Scientist: The target is ribosomal silencing factor RsfS from Candidatus Bipolaricaulota.

Target sequence: MSGPERALLDRAAALLAAKKGARLTVVDVGASSIPTSYFLIASGENPVHVRALGNELLAKMPLAPRRVEGMREGRWALLDYGDFVVHLFHDEVRAFYDIEGIWPQTQVTPWTGLHTSPPSV

Starting minibinder: SRLAREKAEILRKLEKNFAKVAKAYADSTNTAYAEQIEEKIELIKSYIAQIKAMPPDDPNLKAKFRKMFHTKVELARLIVKMEDSN

The predicted pose of the binder on its target:
Amino acid sequence: MSGPERALLDRAAALLAAKKGARLTVVDVGASSIPTSYFLIASGENPVHVRALGNELLAKMPLAPRRVEGMREGRWALLDYGDFVVHLFHDEVRAFYDIEGIWPQTQVTPWTGLHTSPPSV
Amino acid sequence: SRLAREKAEILRKLEKNFAKVAKAYADSTNTAYAEQIEEKIELIKSYIAQIKAMPPDDPNLKAKFRKMFHTKVELARLIVKMEDSN
Repeated sequence: MSGPERALLDRAAALLAAKKGARLTVVDVGASSIPTSYFLIASGENPVHVRALGNELLAKMPLAPRRVEGMREGRWALLDYGDFVVHLFHDEVRAFYDIEGIWPQTQVTPWTGLHTSPPSV
Repeated sequence: SRLAREKAEILRKLEKNFAKVAKAYADSTNTAYAEQIEEKIELIKSYIAQIKAMPPDDPNLKAKFRKMFHTKVELARLIVKMEDSN
């Protein structure tokens, strides 16, 4: 799970956690899908919070996403960074569509700040 | 086998959620994106049938599941967009 692509995902997750995003979850959606290998999923408490989470990524990630959807409504925002896609949900919408629960448990990991580090850490 | 149990568990979860989402759409009177939504529903049904016919150790099984999962996400996004168009 280490590499430049994972480091970028971990940076996004850390920004979301700092903005109080809830239940941060990484889903391995398959290495054979060329543009997307992971989903990073987080919840906001309400549409305003979902938009704030998305705006934090837009403001502080080192590159712009290729595609942004759903920010105005704040029910389900999507930020496509290529190798991974960030899904930001109002919690009610997340529960209903459950895009994470259909994957095998071995492919779904809570993000807790634990990641592969350089050997010295 | 372990592979057969893993395949069955994924299918069970997917079919349960798909039935719930498809019913919610069928109960809706909103027609925005209806053609695209119905196309994705039929495609998911087709993927489920194909996956059920594949052996658990088929080297293309994971790729087929991934196509189906992505189509399911696209369906969900279309339905949310339909709801947001009110």

All structures and binding outcomes here are computed predictions, with no experimental measurement behind them.

The first step makes two binder replacements, I10->D and I79->M. I10, in helix 1, only grazes target I102, while I79, in helix 3, rests against target Y97. What happens?

Colleague: The design ranks better and becomes the current lead. D10 has no lasting contact with the target, M79 stays against Y97, and binder E83 gains a hydrogen bond to that tyrosine. Flexible methionine may let the ring settle more comfortably, but the two replacements can't be judged separately.

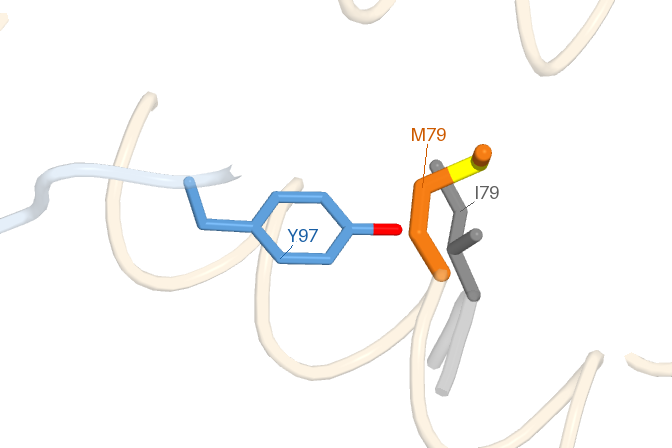
I79->M beside target Y97, with the old side chain gray, the new one orange and target residues blue. Only one of the repeated predictions is pictured each time, with dashes for its possible hydrogen bonds; the text counts only contacts that most of the models share.

Scientist: Binder D84, in helix 3, forms a salt bridge with target R75 but lies against the similarly charged E73. How does D84->W do?

Colleague: Predicted binding is weaker, so D84 stays. The tryptophan lies on target G70 and E73, the salt bridge disappears, and binder E83 loses its hydrogen bond to target Y97. The bulky ring may disturb this end of the helix.

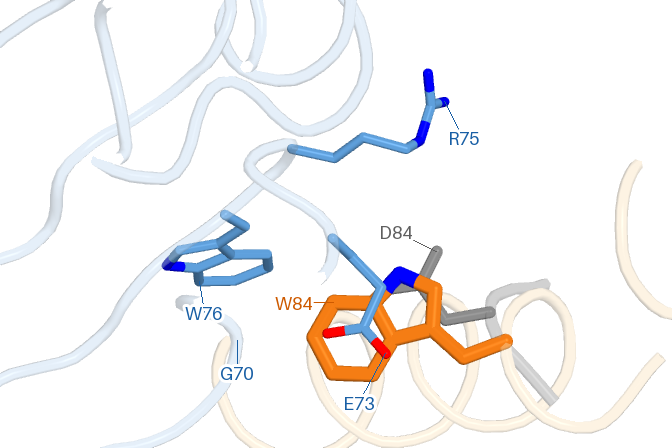
D84->W with target G70, E73, R75 and W76.

Scientist: What about K20->V in helix 1? The lysine touches target F96 and hydrogen-bonds to its backbone.

Colleague: That is inferior by the score and isn't kept. Valine still touches F96, but its side chain cannot donate a hydrogen bond, which probably accounts for the loss.

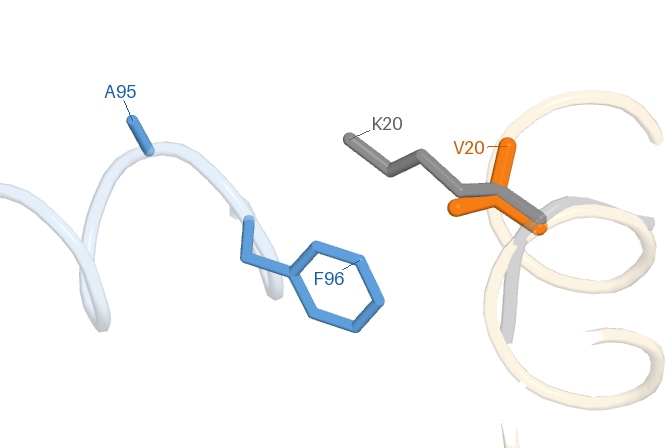
K20->V with target A95 and F96.

Scientist: Binder F69, in helix 3, sits against target I102, W103 and P104. What does F69->R do?

Colleague: It gives a far better predicted binder, now the current lead. Arginine keeps those neighbours and adds a hydrogen bond to the backbone of I102. Its long stem seems to stand in for the ring, while its tip satisfies a polar group that phenylalanine cannot.

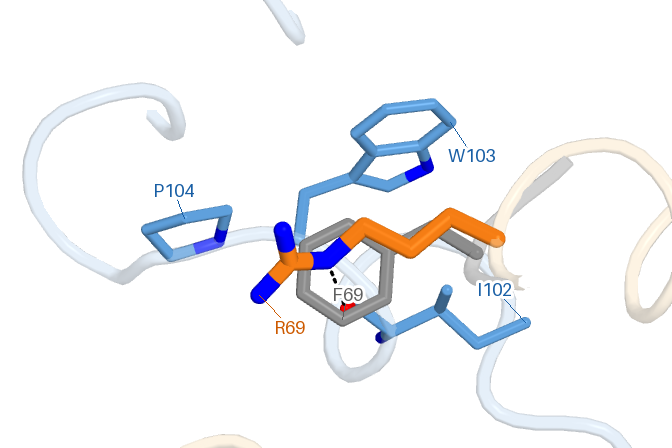
F69->R with target I102, W103 and P104.

Scientist: Next come N30->S, R66->P and R69->F. Loop residue N30 has no stable target contact, R66 in helix 3 brushes target V29 and G30, and R69 bonds to target I102.

Colleague: This ranks worse than the current lead. S30 remains unengaged, P66 skims target S33, and F69 packs without the backbone bond. Losing that bond is a likely cause, and proline may also strain the helix.

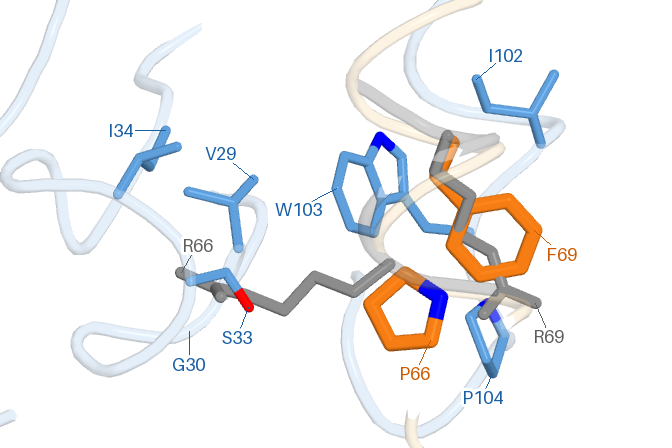
R69->F and R66->P with target V29, G30, S33, I102, W103 and P104.

Scientist: And V73->F with V80->R, both in helix 3? V73 contacts target F39, and V80 covers target W76 and Y97.

Colleague: The pair makes a poorer predicted binder and is dropped. F73 reaches target F39, W76, H87 and I99, while R80 keeps W76 and forms a salt bridge with target E69. However, binder positions 21 and 80 both leave target Y97, and binder R77 comes near the positive target R67. Those costs may outweigh the added contacts.

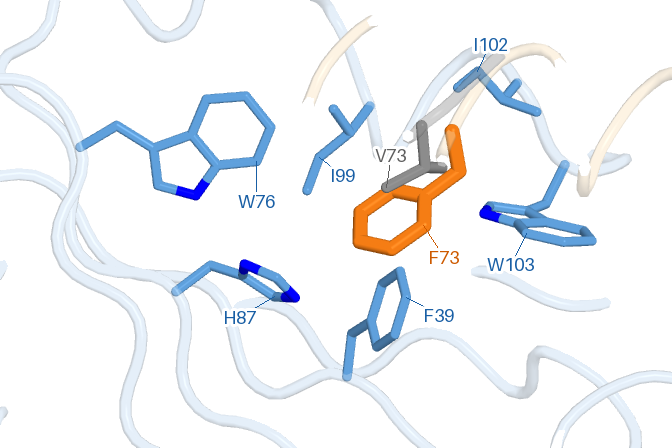
V73->F with target F39, W76, H87 and I99.

Scientist: Consider K72->R, A76->L and R77->E in the same helix. K72 touches target I102, and A76 sits against target W76 and Y97. R77 has a salt bridge to target E69, and both lies on W76 and bonds to its backbone.

Colleague: Predicted binding is much weaker, so none is retained. R72 still meets I102, and L76 adds target I99. E77 instead pairs with target R67 and touches L78, giving up the arginine's contacts. That loss or crowding by leucine could be responsible.

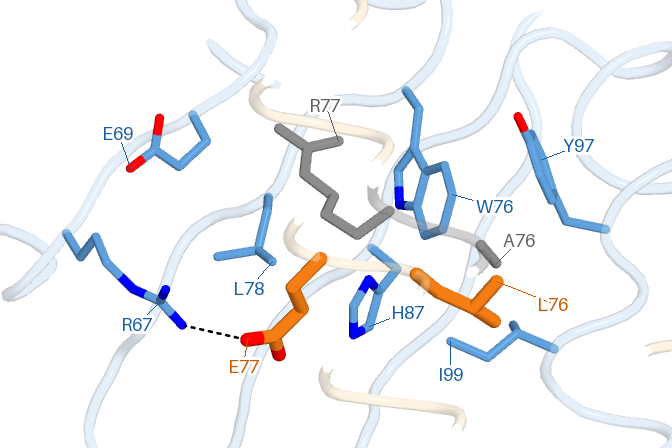
A76->L and R77->E with target R67, E69, W76, L78, Y97 and I99.

Scientist: How about A24->R, K72->H and E83->M? A24, in helix 1, rests on target F96, and K72 on target I102. E83, in helix 3, makes a salt bridge with target R75 and a hydrogen bond with Y97.

Colleague: It ranks far worse, and the current lead stands. The binder shifts: R24 bonds to the F96 backbone, H72 touches target I102 and W103, and M83 lies on target W76, V93 and Y97. Binder N17 and K20 lose their backbone bonds to target Y97 and F96. Enlarging the alanine and removing the glutamate's polar links could each unsettle the fit.

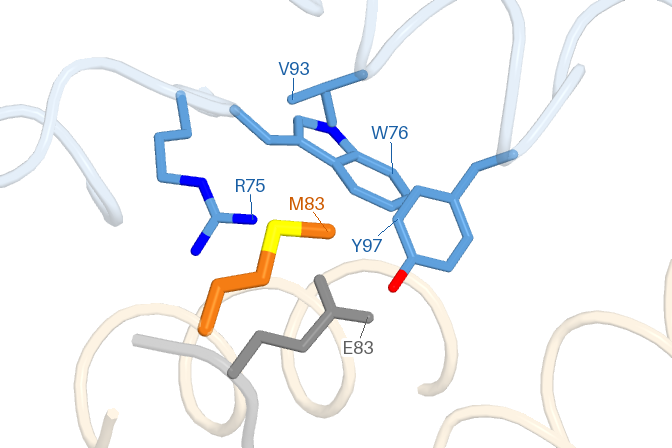
E83->M with target R75, W76, V93 and Y97.

Scientist: Starting from those same contacts with target F96, I102, R75 and Y97, what follows from A24->P, K72->M and E83->V?

Colleague: The variant is far inferior by the score and is set aside. It has no reliable placement on the target, so contacts can't explain the result. Chemically, proline can disrupt a helix, and valine cannot supply the glutamate's polar bonds.

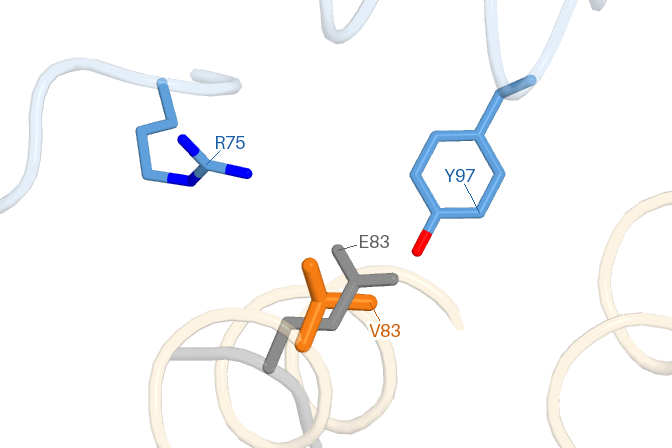
E83->V with target R75 and Y97.

Scientist: Another step combines R69->N, K72->Y and A76->N. R69 holds target I102, W103 and P104, K72 also meets I102, and A76 faces target W76 and Y97.

Colleague: That is a much poorer predicted binder, so nothing carries forward. In a shifted arrangement, N69 touches target V85, while Y72 and N76 gather on target W76, with N76 bonding to its backbone. Plausibly the design suffers from losing the arginine and placing a polar group against aromatic rings.

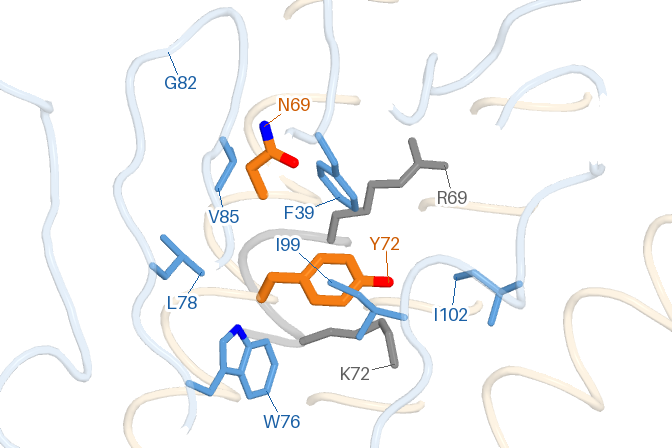
R69->N and K72->Y with target W76, V85 and I102, the old binder overlaid on the new pose.

Scientist: What of R66->W, R69->A and V73->I? R66 lightly contacts target V29 and G30, R69 bonds to the target's I102 backbone, and V73 meets target F39.

Colleague: They rank worse together, leaving the current lead in place. W66 bonds to the V29 backbone and touches target A31 and W103, and I73 adds target I99, I102 and W103. But A69 loses the backbone bond and target P104, and binder K72 leaves I102. Extra packing apparently doesn't make up for the arginine.

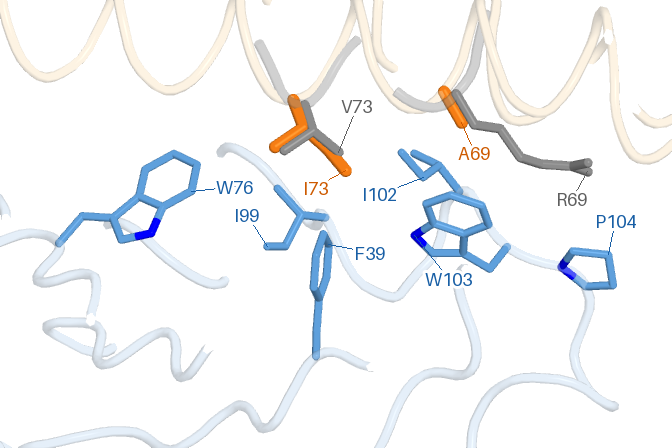
V73->I and R69->A with target F39, I99, I102, W103 and P104.

Scientist: Suppose R69->N comes with V73->K, changing the arginine on target I102 and the valine on target F39.

Colleague: Predicted binding weakens, and neither is kept. The binder moves, leaving N69 in glancing contact with target V29, G30, A31 and W103, and K73 on V29. Binder K20 lets go of target F96. Asparagine may be too short to replace arginine, and a charge probably suits the nonpolar surface around F39 poorly.

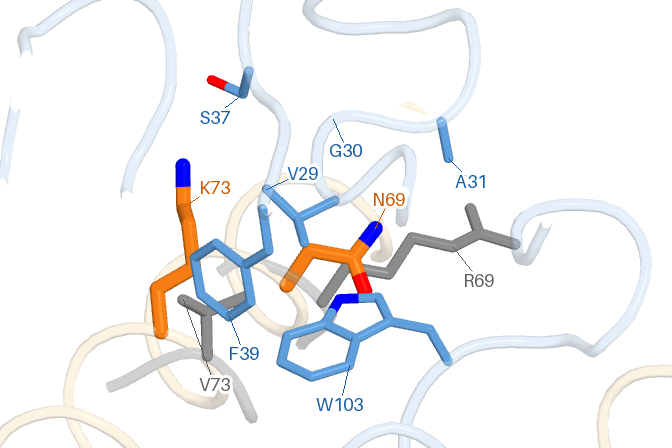
V73->K and R69->N with target V29, G30, A31, F39 and W103, the old binder overlaid on the new pose.

Scientist: How does D84->E fare alone? The aspartate lies beside target E73 and pairs with target R75.

Colleague: It ranks far worse, so aspartate remains. E84 abandons R75 and hydrogen-bonds to the backbone of target G70. The binder shifts, and its H70 loses target W103. The charge is unchanged, so the extra reach seems to favor a different, poorer arrangement.

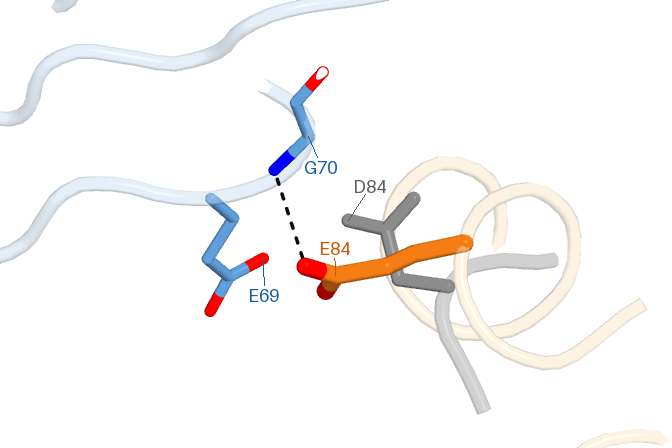
D84->E with target E69 and G70, the old binder overlaid on the new pose.

Scientist: Take H70->L, K72->Y and R77->F, all in helix 3. H70 touches target V29 and W103, K72 touches target I102, and R77 has polar links to target E69 and W76.

Colleague: This is superior by the score, and all three enter the current lead. L70 only skims target V29, F39 and W103. Y72 packs against target I99 and I102 and bonds to the Y97 backbone, while F77 lies on target E69, W76 and L78. Binder N17 moves its backbone bond from target Y97 to D98. The rings probably suit this largely nonpolar surface, though no single replacement can take the credit.

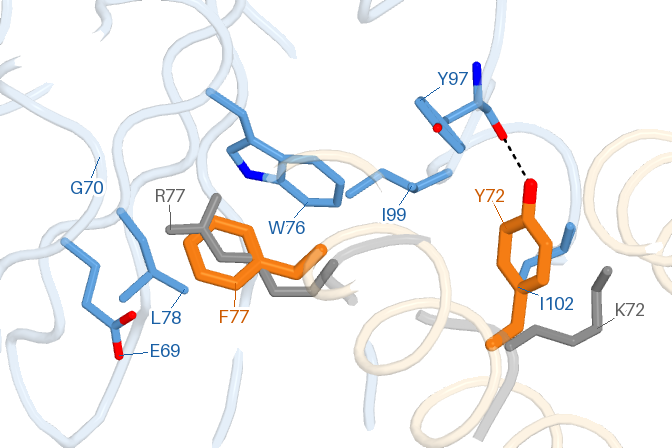
R77->F and K72->Y with target E69, W76, L78, Y97, I99 and I102.

Scientist: Binder D84 still sits by target E73 and R75. What does D84->S change?

Colleague: The ranking is about level, and the current lead keeps D84. Serine touches E73 with neither the salt bridge nor the repulsion, so those losses may cancel. Since tryptophan and glutamate also lose the bridge, their trouble may lie more in their size.

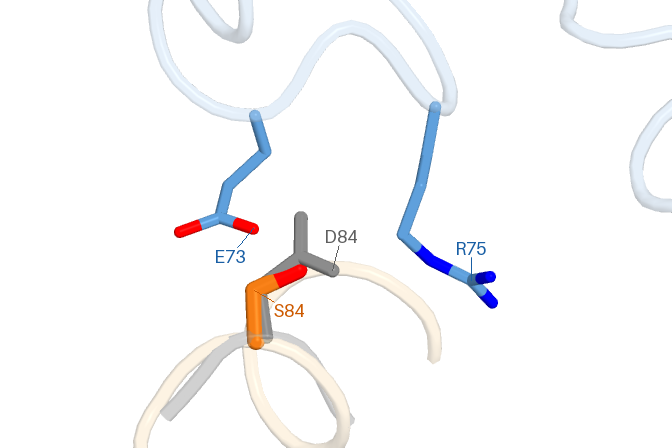
D84->S with target E73 and R75.

Scientist: And L14->P, where the helix 1 leucine leans on target I102?

Colleague: Predicted binding is essentially unchanged, and L14 stays. Proline still touches I102, binder K13 gains a salt bridge with target D98, and binder L70 settles on target W103. These gains might offset proline's usual cost to a helix.

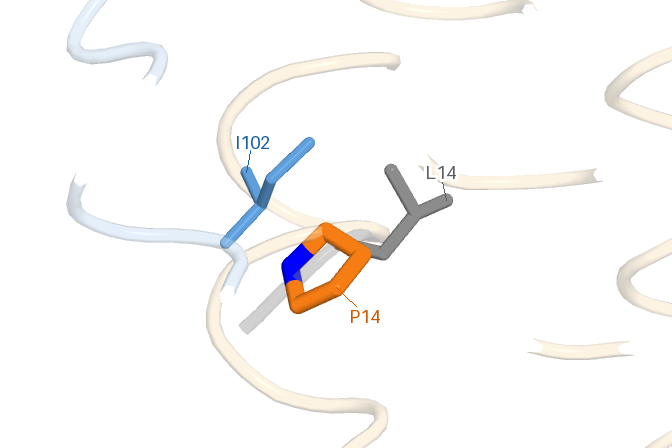
L14->P with target I102.

Scientist: What happens with L14->K, K20->I and E83->N? L14 contacts target I102, K20 bonds to target F96, and E83 links target R75 and Y97.

Colleague: The result is a far poorer predicted binder and is discarded. Its position on the target is too uncertain to assign contacts. Losing polar anchors on both helices is a possible cause, consistent with K20->V.

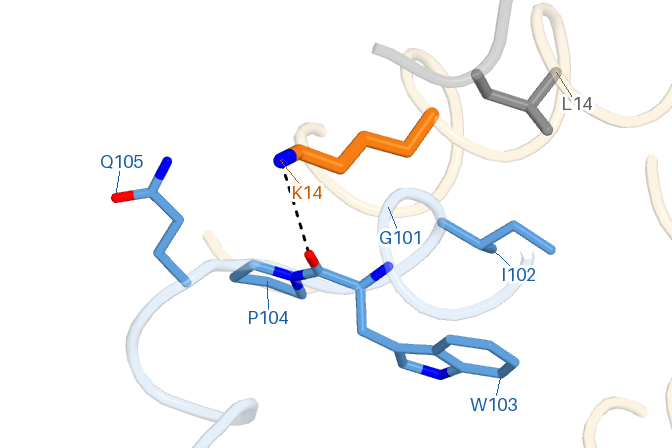
L14->K with target G101, I102, W103, P104 and Q105.

Scientist: How about N17->Y with R66->L? N17, in helix 1, bonds to the backbone of target D98 and touches I102, while R66 grazes target V29 and G30.

Colleague: It ranks about the same, so the current lead holds. Y17 hydrogen-bonds to D98 and lies against target D98, G101 and I102, and L66 meets target A31 and W103. Meanwhile binder Y72 loses target I99, and binder V73 loses target F39 and W103. The gains and losses appear to balance.

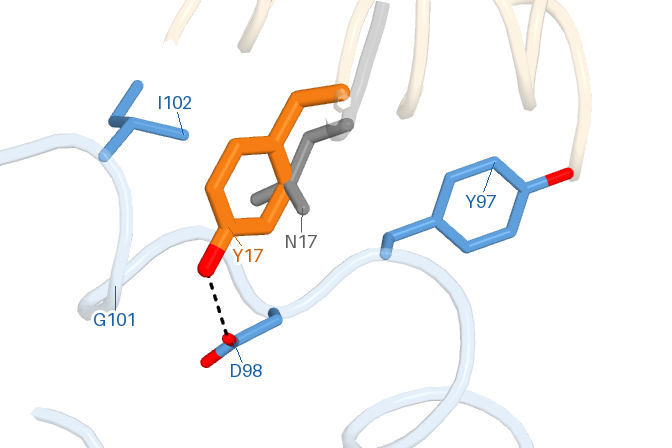
N17->Y with target Y97, D98, G101 and I102.

Scientist: Which design ranks best overall?

Colleague: The one carrying I10->D, F69->R, H70->L, K72->Y, R77->F and I79->M. It has a confidently modelled interface and much stronger predicted binding than the start.

Its sequence is: SRLAREKAEDLRKLEKNFAKVAKAYADSTNTAYAEQIEEKIELIKSYIAQIKAMPPDDPNLKAKFRKMRLTYVELAFLMVKMEDSN

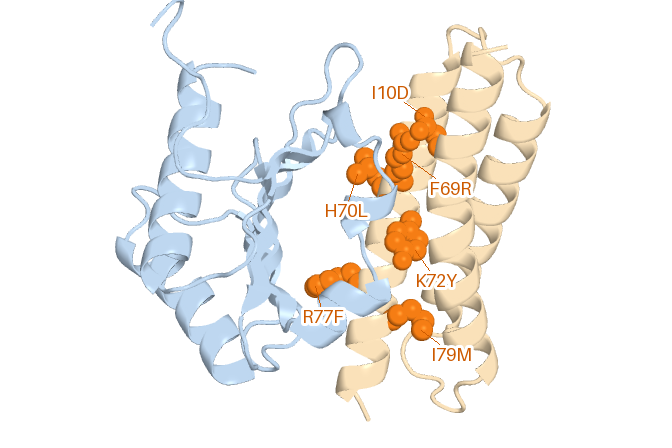
The whole final complex, with the target pale blue, the binder pale orange and side chains that differ from the start as orange spheres.

Scientist: So what does this target want from a binder?

Colleague: The predictions favor two helices covering the nonpolar surface of target W76, F96, Y97, I99, I102 and W103 while hydrogen-bonding to nearby backbone. The clearest evidence is for long donors that also pack: binder R69 at target I102, and binder K20 at target F96. Aromatic Y72 and F77 are favored as a group with L70.

Compact binder residues V21, A24, V73, A76 and V80, along with M79, supply close nonpolar packing. Binder N17 bonds to the target backbone, K81 pairs with target E69, and E83 ties into target R75 and Y97. Binder position 84 does best with something short, aspartate or serine.

The predictions disfavor removing the donors at binder positions 20 and 69, or lengthening 84. Less certainly, because those replacements come in combinations, they also disfavor giving up E83, putting an acid at 77, or placing larger or polar side chains at 24, 73, 76 and 80.